# Reading a minibinder interface on a DUF3768 domain

Our target is a DUF3768 domain-containing protein from Alphaproteobacteria. The site we are looking at combines a short loop, the strand that follows it, and a helical stretch rich in arginine.

Here is the target: MDASSHEQSTLIRDMNDAFRRTFAGGLVMTTQGVRDLPNDRQRQLLQALRSFNEFSEDNDPYGEHDFGAVTVGDDRFFWKIDYYDTDLAGHSPDATDPAVTRRVMTLMRADEY

And here is the starting minibinder, 78 residues long: MSTKLKLVEKVAKEVDPDAKVFPSDEDNEMFQLYSNKPEETAKAIAEKLPGYSYEEEDDYVELFDADGKPLGIAVKLQ

The two are predicted to dock like this:
Amino acid sequence: MDASSHEQSTLIRDMNDAFRRTFAGGLVMTTQGVRDLPNDRQRQLLQALRSFNEFSEDNDPYGEHDFGAVTVGDDRFFWKIDYYDTDLAGHSPDATDPAVTRRVMTLMRADEY
Amino acid sequence: MSTKLKLVEKVAKEVDPDAKVFPSDEDNEMFQLYSNKPEETAKAIAEKLPGYSYEEEDDYVELFDADGKPLGIAVKLQ
């Protein structure tokens, strides 16, 4: 990987981390299973997302910080950030450029995946 | 967008004309609100819609319906 590719991955990672930690800069979507959680459980899930830092070469091989699993109580959830174009019609043409990218983070129960 | 979410957006835009509301679940019952002033905007929604409430966090505001069920979050417009 050349220096330019590493710089792009770092930019994507930083944007994804900021979005996951603040929920700003993108759209947070929830599945039926998350929507049906009790209020305190949903809040706990949001807090777990914001503090998530368990990335490894095995689960995050490109270093983009775009996927992870969290456990809240007895339930396991996945979160995933996808990069769409601004019309949500397809993939973003440049995930490093927020002017042409709509980030969407989807929260789901592990059994909905 | 549902009638409920359209009403939420109308109230939000009365406080912040740049506010935007997007559905955040498959049934269009939850939403994400973007606003230049998410705290003030969420407070106005909770004050105007019967039984709605809000809770402020460090970086976002959470909204709840009259039954205490989560409706969504308000975040800073980027």
């Amino acid at each position: 990987m050349d220096a330019s590719s590493h710089e792009q991955s770092t930019l994507i990672r930083d944007m994804n981390d900021a979005f996951r930690r603040t929920f700003a800069g993108g759209l947070v979507m929830t599945t039926q299973g998350v929507r049906d959680l009790p209020n305190d459980r949903q809040r706990q899930l949001l807090q777990a997302l914001r503090s998530f830092n368990e990335f490894s070469e095995d689960n995050d091989p490109y270093g983009e910080h775009d996927f992870g699993a969290v456990t809240v109580g007895d339930d396991r959830f996945f979160w995933k950030i996808d990069y769409y174009d601004t019309d949500l019609a397809g993939h973003s043409p440049d995930a490093t450029d927020p002017a042409v990218t709509r980030r969407v983070m989807t929260l789901m129960r592990a059994d909905e995946y | 967008m549902s009638t409920k979410l359209k009403l939420v957006e109308k109230v939000a835009k009365e406080v912040d004309p740049d506010a935007k509301v997007f559905p955040s679940d498959e049934d269009n019952e939850m939403f994400q609100l973007y606003s230049n002033k998410p705290e003030e905007t969420a407070k106005a929604i909770a004050e105007k819609l019967p039984g709605y409430s809000y809770e402020e966090e460090d970086d976002y505001v959470e909204l709840f319906d009259a039954d205490g069920k989560p409706l969504g979050i308000a975040v800073k417009l980027q």

Nothing here has been measured: every structure and every effect on binding is a model's prediction.

At the outset, the binder's Ile73 and Val75 rest against target Phe23, while its Ser24, Gln32 and Tyr34 hydrogen-bond to the target's loop and strand. Acidic binder residues pair with target Arg35, Arg43 and Arg50. Each mutant makes one replacement in the best design so far, and we compare it with that design.

## Around the target's Phe23 loop

We begin with V75M, which in terms of predicted binding is a large step backward. Valine, on the binder's fifth strand, sits against target Phe23 and Ala24. With methionine, the model cannot place the binder reliably. We have no new contacts to read, but the longer chain may simply not fit.

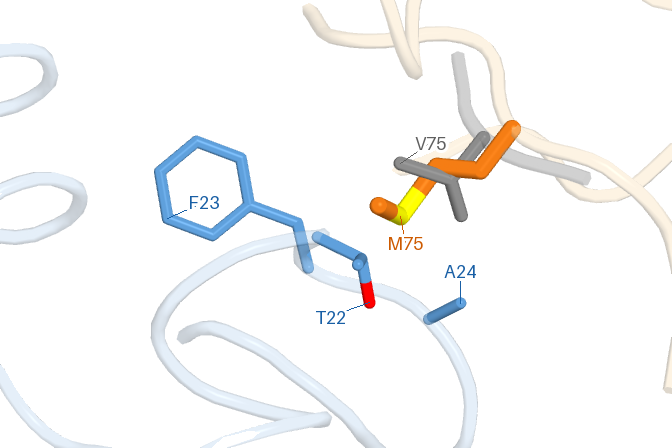
V75M beside target Thr22, Phe23 and Ala24, with the old side chain in gray, the new one in orange and target residues in blue. Only one of the repeated predictions is pictured each time, with dashes for its possible hydrogen bonds; the text goes by what most predictions agree on, which may be fewer bonds.

After I73R, on the same strand, the binder is expected to bind more loosely. Both isoleucine and arginine touch target Phe23, so the contact survives. Presumably a flexible, charged chain covers this ring less well than a compact hydrocarbon.

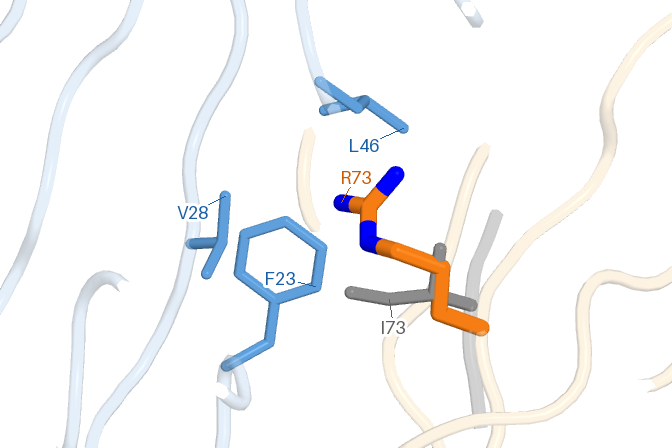
I73R with target Phe23, Val28 and Leu46.

Relative to the starting design, still our best, Y34F makes the predicted interaction much stronger. The tyrosine hydrogen-bonds to the backbone of target Gly26, and phenylalanine, lacking the hydroxyl, just lies against that glycine. Why would losing a hydrogen bond help? A hydroxyl must shed water to enter an interface, and this bond may not repay the cost. We keep Y34F.

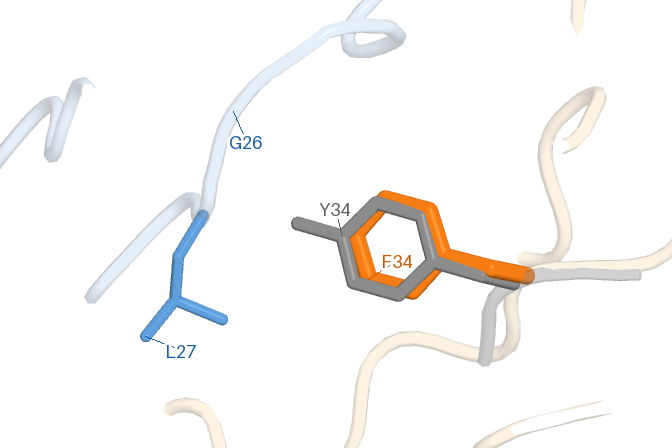
Y34F next to target Gly26 and Leu27.

In terms of computed binding, V75K falls far behind the best design so far. Where valine nestled against target Phe23 and Ala24, lysine leaves us without a trustworthy complex. Since uncharged methionine does the same, length or shape is a likelier common cause than charge.

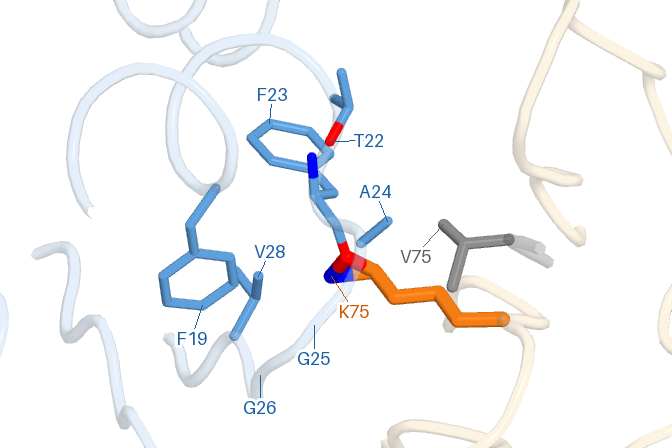
V75K among target Phe19, Thr22 through Gly26, and Val28.

## The target's strand and its neighbors

After F22E, the binder is predicted to bind tighter. Phenylalanine on the binder's first strand leans on target Leu27, whereas glutamate forms a salt bridge with target Arg102. That charge pair seems to be worth more than the old packing, even though binder Gln32 also loses its packing against target Val28. We carry F22E forward with Y34F.

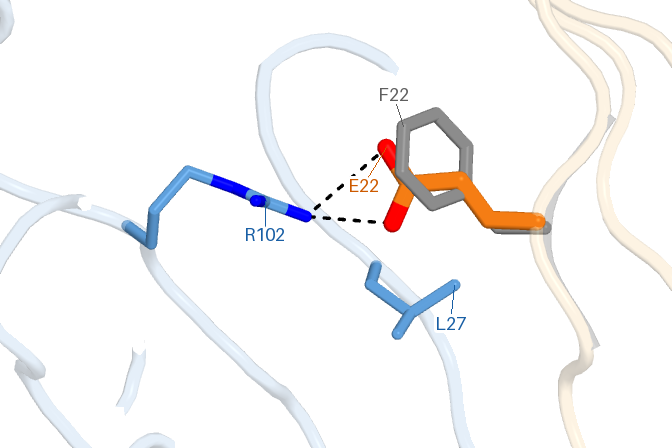
F22E with target Leu27 and Arg102.

Relative to that design, I73Y makes the modelled interaction weaker. Tyrosine keeps isoleucine's contact with target Phe23 and reaches target Leu46 too. Binder Gln32 regains target Val28, and a backbone hydrogen bond to target Asn39 passes from binder Gly68 to Asp67. These contacts do not explain the loss, though tyrosine, like arginine, may be too large or polar here.

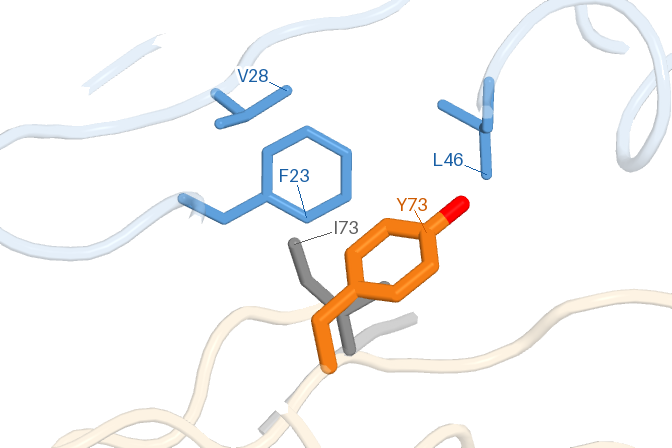
I73Y alongside target Phe23, Val28 and Leu46.

For predicted binding, S24W is a major setback. Serine, in a binder loop, makes a backbone-to-backbone hydrogen bond with target Thr30. Tryptophan gives that up, lying across target Val28 and Thr30 and hydrogen-bonding to the Val28 backbone. The bridge from binder Glu22 to target Arg102 goes as well, suggesting that the bulky ring displaces this part of the binder.

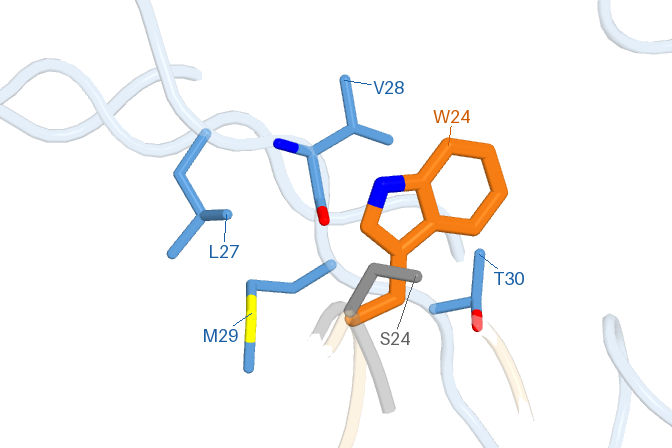
S24W along target Leu27, Val28, Met29 and Thr30.

After E22I, we expect much looser binding. Isoleucine trades the salt bridge with target Arg102 for contact with target Leu27. Nearby, binder Gln32 shifts its packing from target Leu27 to Val28, and binder Phe34 from target Gly26 to Leu27. Both hydrophobic residues at position 22 trail glutamate, which points to a preference for the acid.

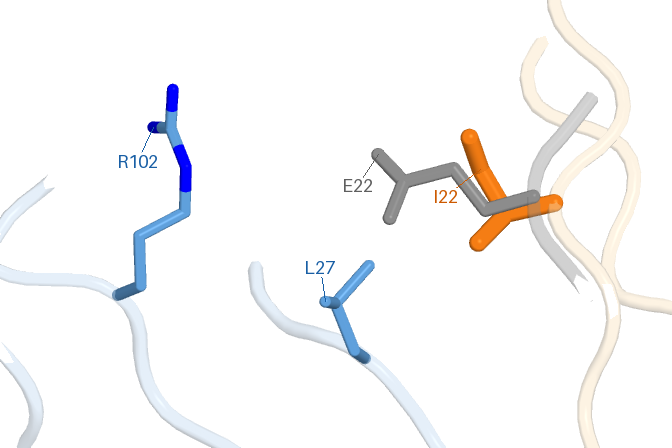
E22I near target Leu27 and Arg102.

## Target Arg50 and the nearby loop

Against the best design so far, D59K makes the predicted interaction neither stronger nor weaker. This binder loop position loses its salbridge with target Arg50, although lysine still touches that arginine and target Thr22. Meanwhile binder Asp58 takes over the bridge, which may cushion the charge reversal. We stay with aspartate.

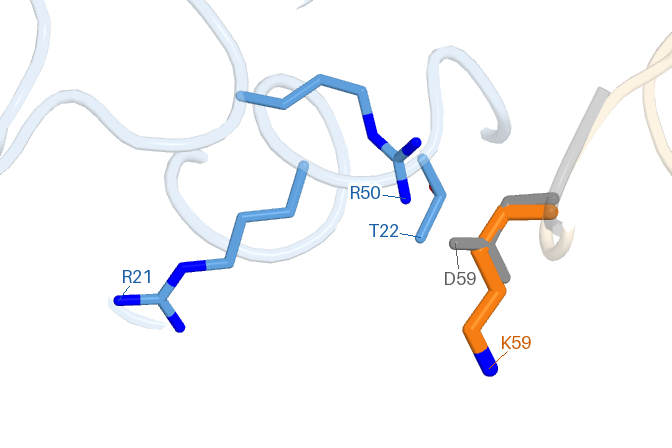
D59K with target Arg21, Thr22 and Arg50.

In terms of modelled binding, V75R is a long step backward. Valine's fit against target Phe23 and Ala24 again gives way to an uncertain placement. Methionine, lysine and arginine are all long and flexible, so I read this as a tight space suited to a short, branched side chain.

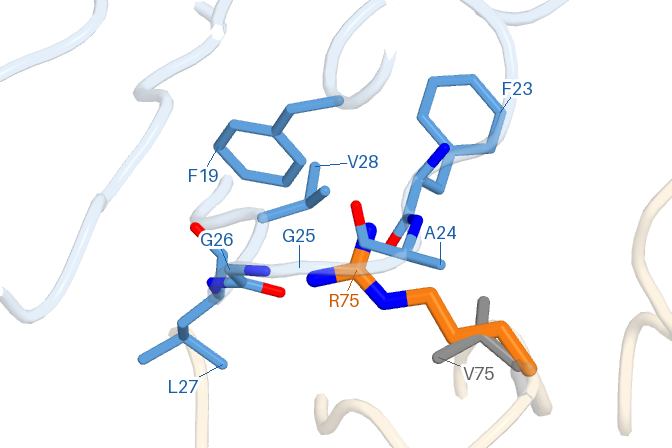
V75R laid onto the earlier design's pose, with target Phe19 and Phe23 through Val28.

## The binder loop facing target Thr30 and Arg35

After S24V, the binder is predicted to hold on more loosely. Valine preserves the backbone hydrogen bond with target Thr30 and adds packing against target Leu27, Val28 and Met29. Binder Glu22 and Phe34 also pick up target Leu27. The contacts alone don't account for the result; perhaps this loop sits best with a side chain as small and polar as serine.

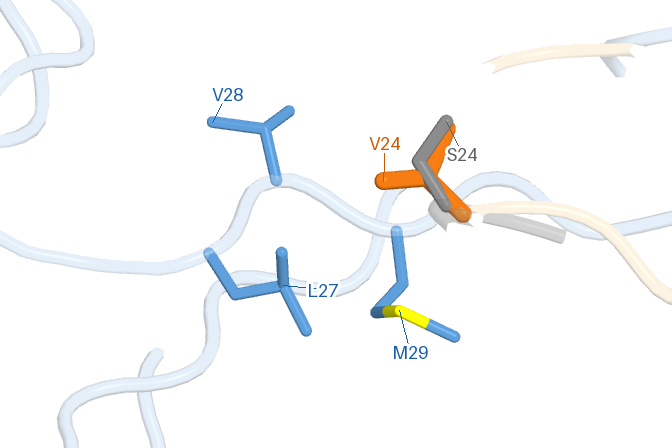
S24V beside target Leu27, Val28 and Met29.

Compared with the best design so far, D27E makes the computed interaction much weaker. Here the aspartate only grazes the target's own Gln32, and glutamate finds no lasting partner. That small change in contacts leaves the large loss unexplained. Binder Asp27 does pair with target Arg35 in the starting design, so the acid's reach may matter.

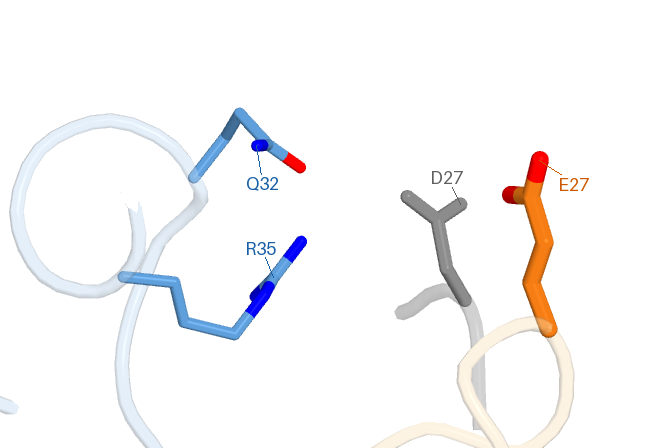
D27E with the target's Gln32 and Arg35.

In predicted binding, D25Q is a steep decline. Aspartate both lies against target Arg35 and forms a salt bridge with it. Glutamine stays in touch with the arginine and hydrogen-bonds to target Gln32, but a neutral amide apparently cannot stand in for the negative charge.

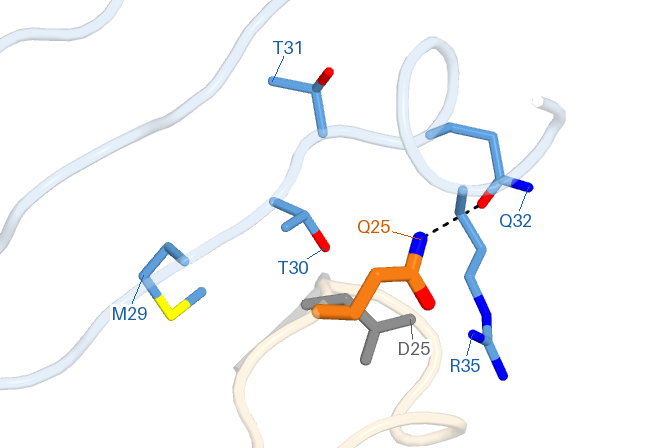
D25Q among target Met29, Thr30, Thr31, Gln32 and Arg35.

With S24F, the expected grip is far looser. Phenylalanine covers target Val28 and Thr30 but loses serine's backbone hydrogen bond to Thr30. Binder Met30 lets go of target Arg35, and binder Phe34 of target Gly26, while binder Glu22, Gln32 and Phe34 gain packing along the target's strand. As with tryptophan, a big ring seems to pry the backbones apart.

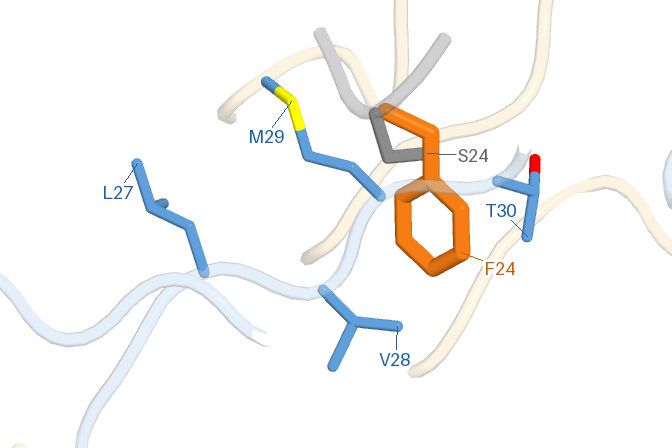
S24F against target Leu27, Val28, Met29 and Thr30.

Relative to the best design so far, D25Y greatly weakens the predicted interaction. Tyrosine leaves target Arg35 for target Met29, and binder Ser24 loses its backbone pairing with target Thr30. What this mutant shares with D25Q is the missing salt bridge, making that the likely cause.

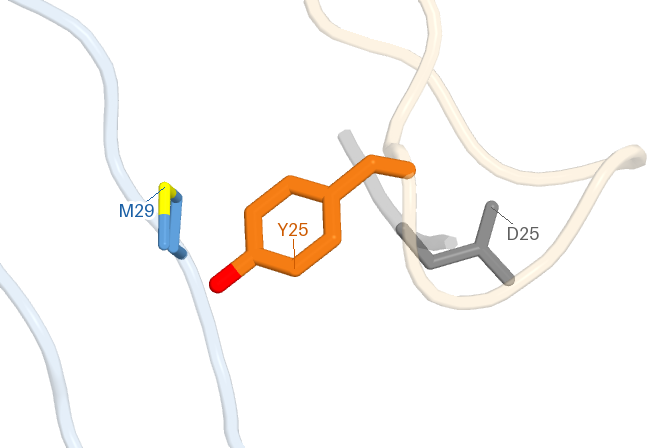
D25Y near target Met29, with the old binder laid onto the new pose.

## Along the target's helix

In terms of predicted binding, P70F improves on the best design so far. Proline, in a binder loop, touches target Asn39 and Gln42. Phenylalanine keeps both, extends to target Leu46 and makes a backbone hydrogen bond to Asn39. Unlike proline, it has a backbone NH to offer, and its ring suits the hydrophobic leucine. Binder Phe64 also meets target Asn39, and binder Lys69 hydrogen-bonds to the backbone of target Leu37. Together these gains seem to outweigh a lost salt bridge between binder Glu55 and target Arg43. We keep P70F.

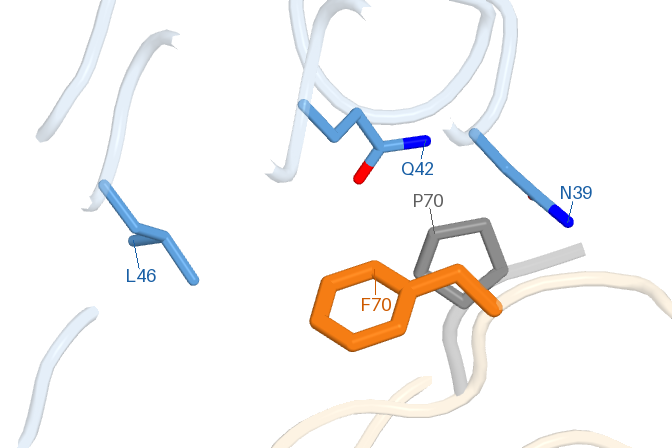
P70F with target Asn39, Gln42 and Leu46.

After D59Y, the binder is expected to bind about as before. Tyrosine rests against target Thr22 and Arg50, as aspartate does, but makes no salt bridge. This time no neighbor steps in, which suggests that this bridge contributes little on balance. Aspartate stays.

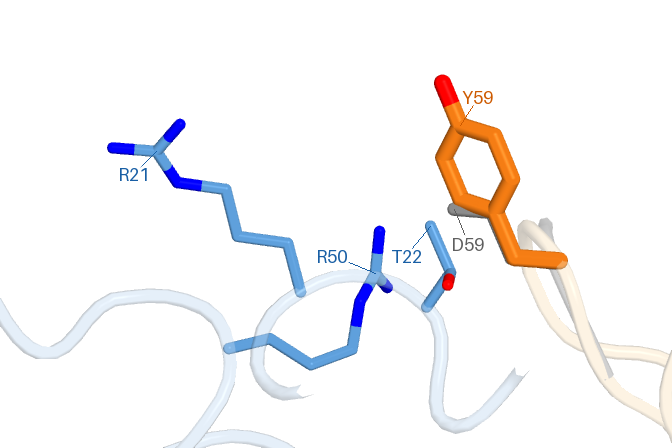
D59Y beside target Arg21, Thr22 and Arg50.

## The whole interface

The best design overall carries F22E, Y34F and P70F. It is predicted to bind much better than the start, and the model is confident of its interface.

Here is its sequence: MSTKLKLVEKVAKEVDPDAKVEPSDEDNEMFQLFSNKPEETAKAIAEKLPGYSYEEEDDYVELFDADGKFLGIAVKLQ

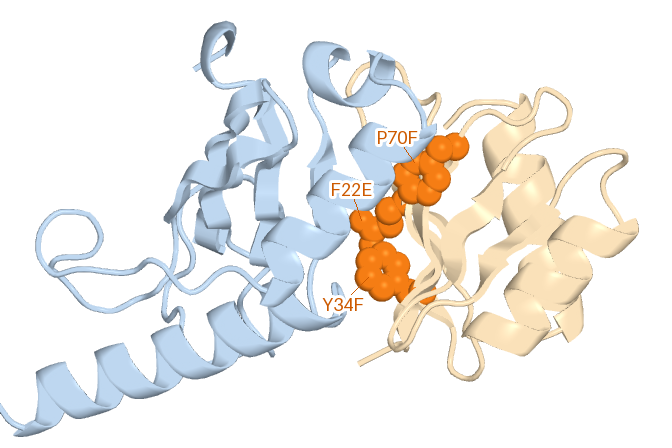
The whole final complex, with the target in pale blue, the binder in pale orange and the side chains that differ from the start as orange spheres.

So what does this target want? Around its Phe23 loop, the predictions favor closely fitted hydrophobic residues on the binder: Ile73, Val75 and Phe34. Binder Gln32 hydrogen-bonds to the target backbone there, though no mutant tests it. Along the target's helix they favor binder Phe70, reaching target Leu46, with untested binder Glu57 and Glu62 pairing with target Arg43.

Beside the target's strand, they favor a small serine at binder position 24 and glutamate at 22, although the bridge to target Arg102 is not among the final model's contacts. Facing target Arg35, they favor aspartates at binder positions 25 and 27. Position 59 is more forgiving, accepting lysine or tyrosine.

The predictions argue against long side chains at binder position 75, large polar ones at 73, added bulk at 24, a neutral residue at 25 and a longer acid at 27. On this target they reward fit and well-placed charge more reliably than extra contact.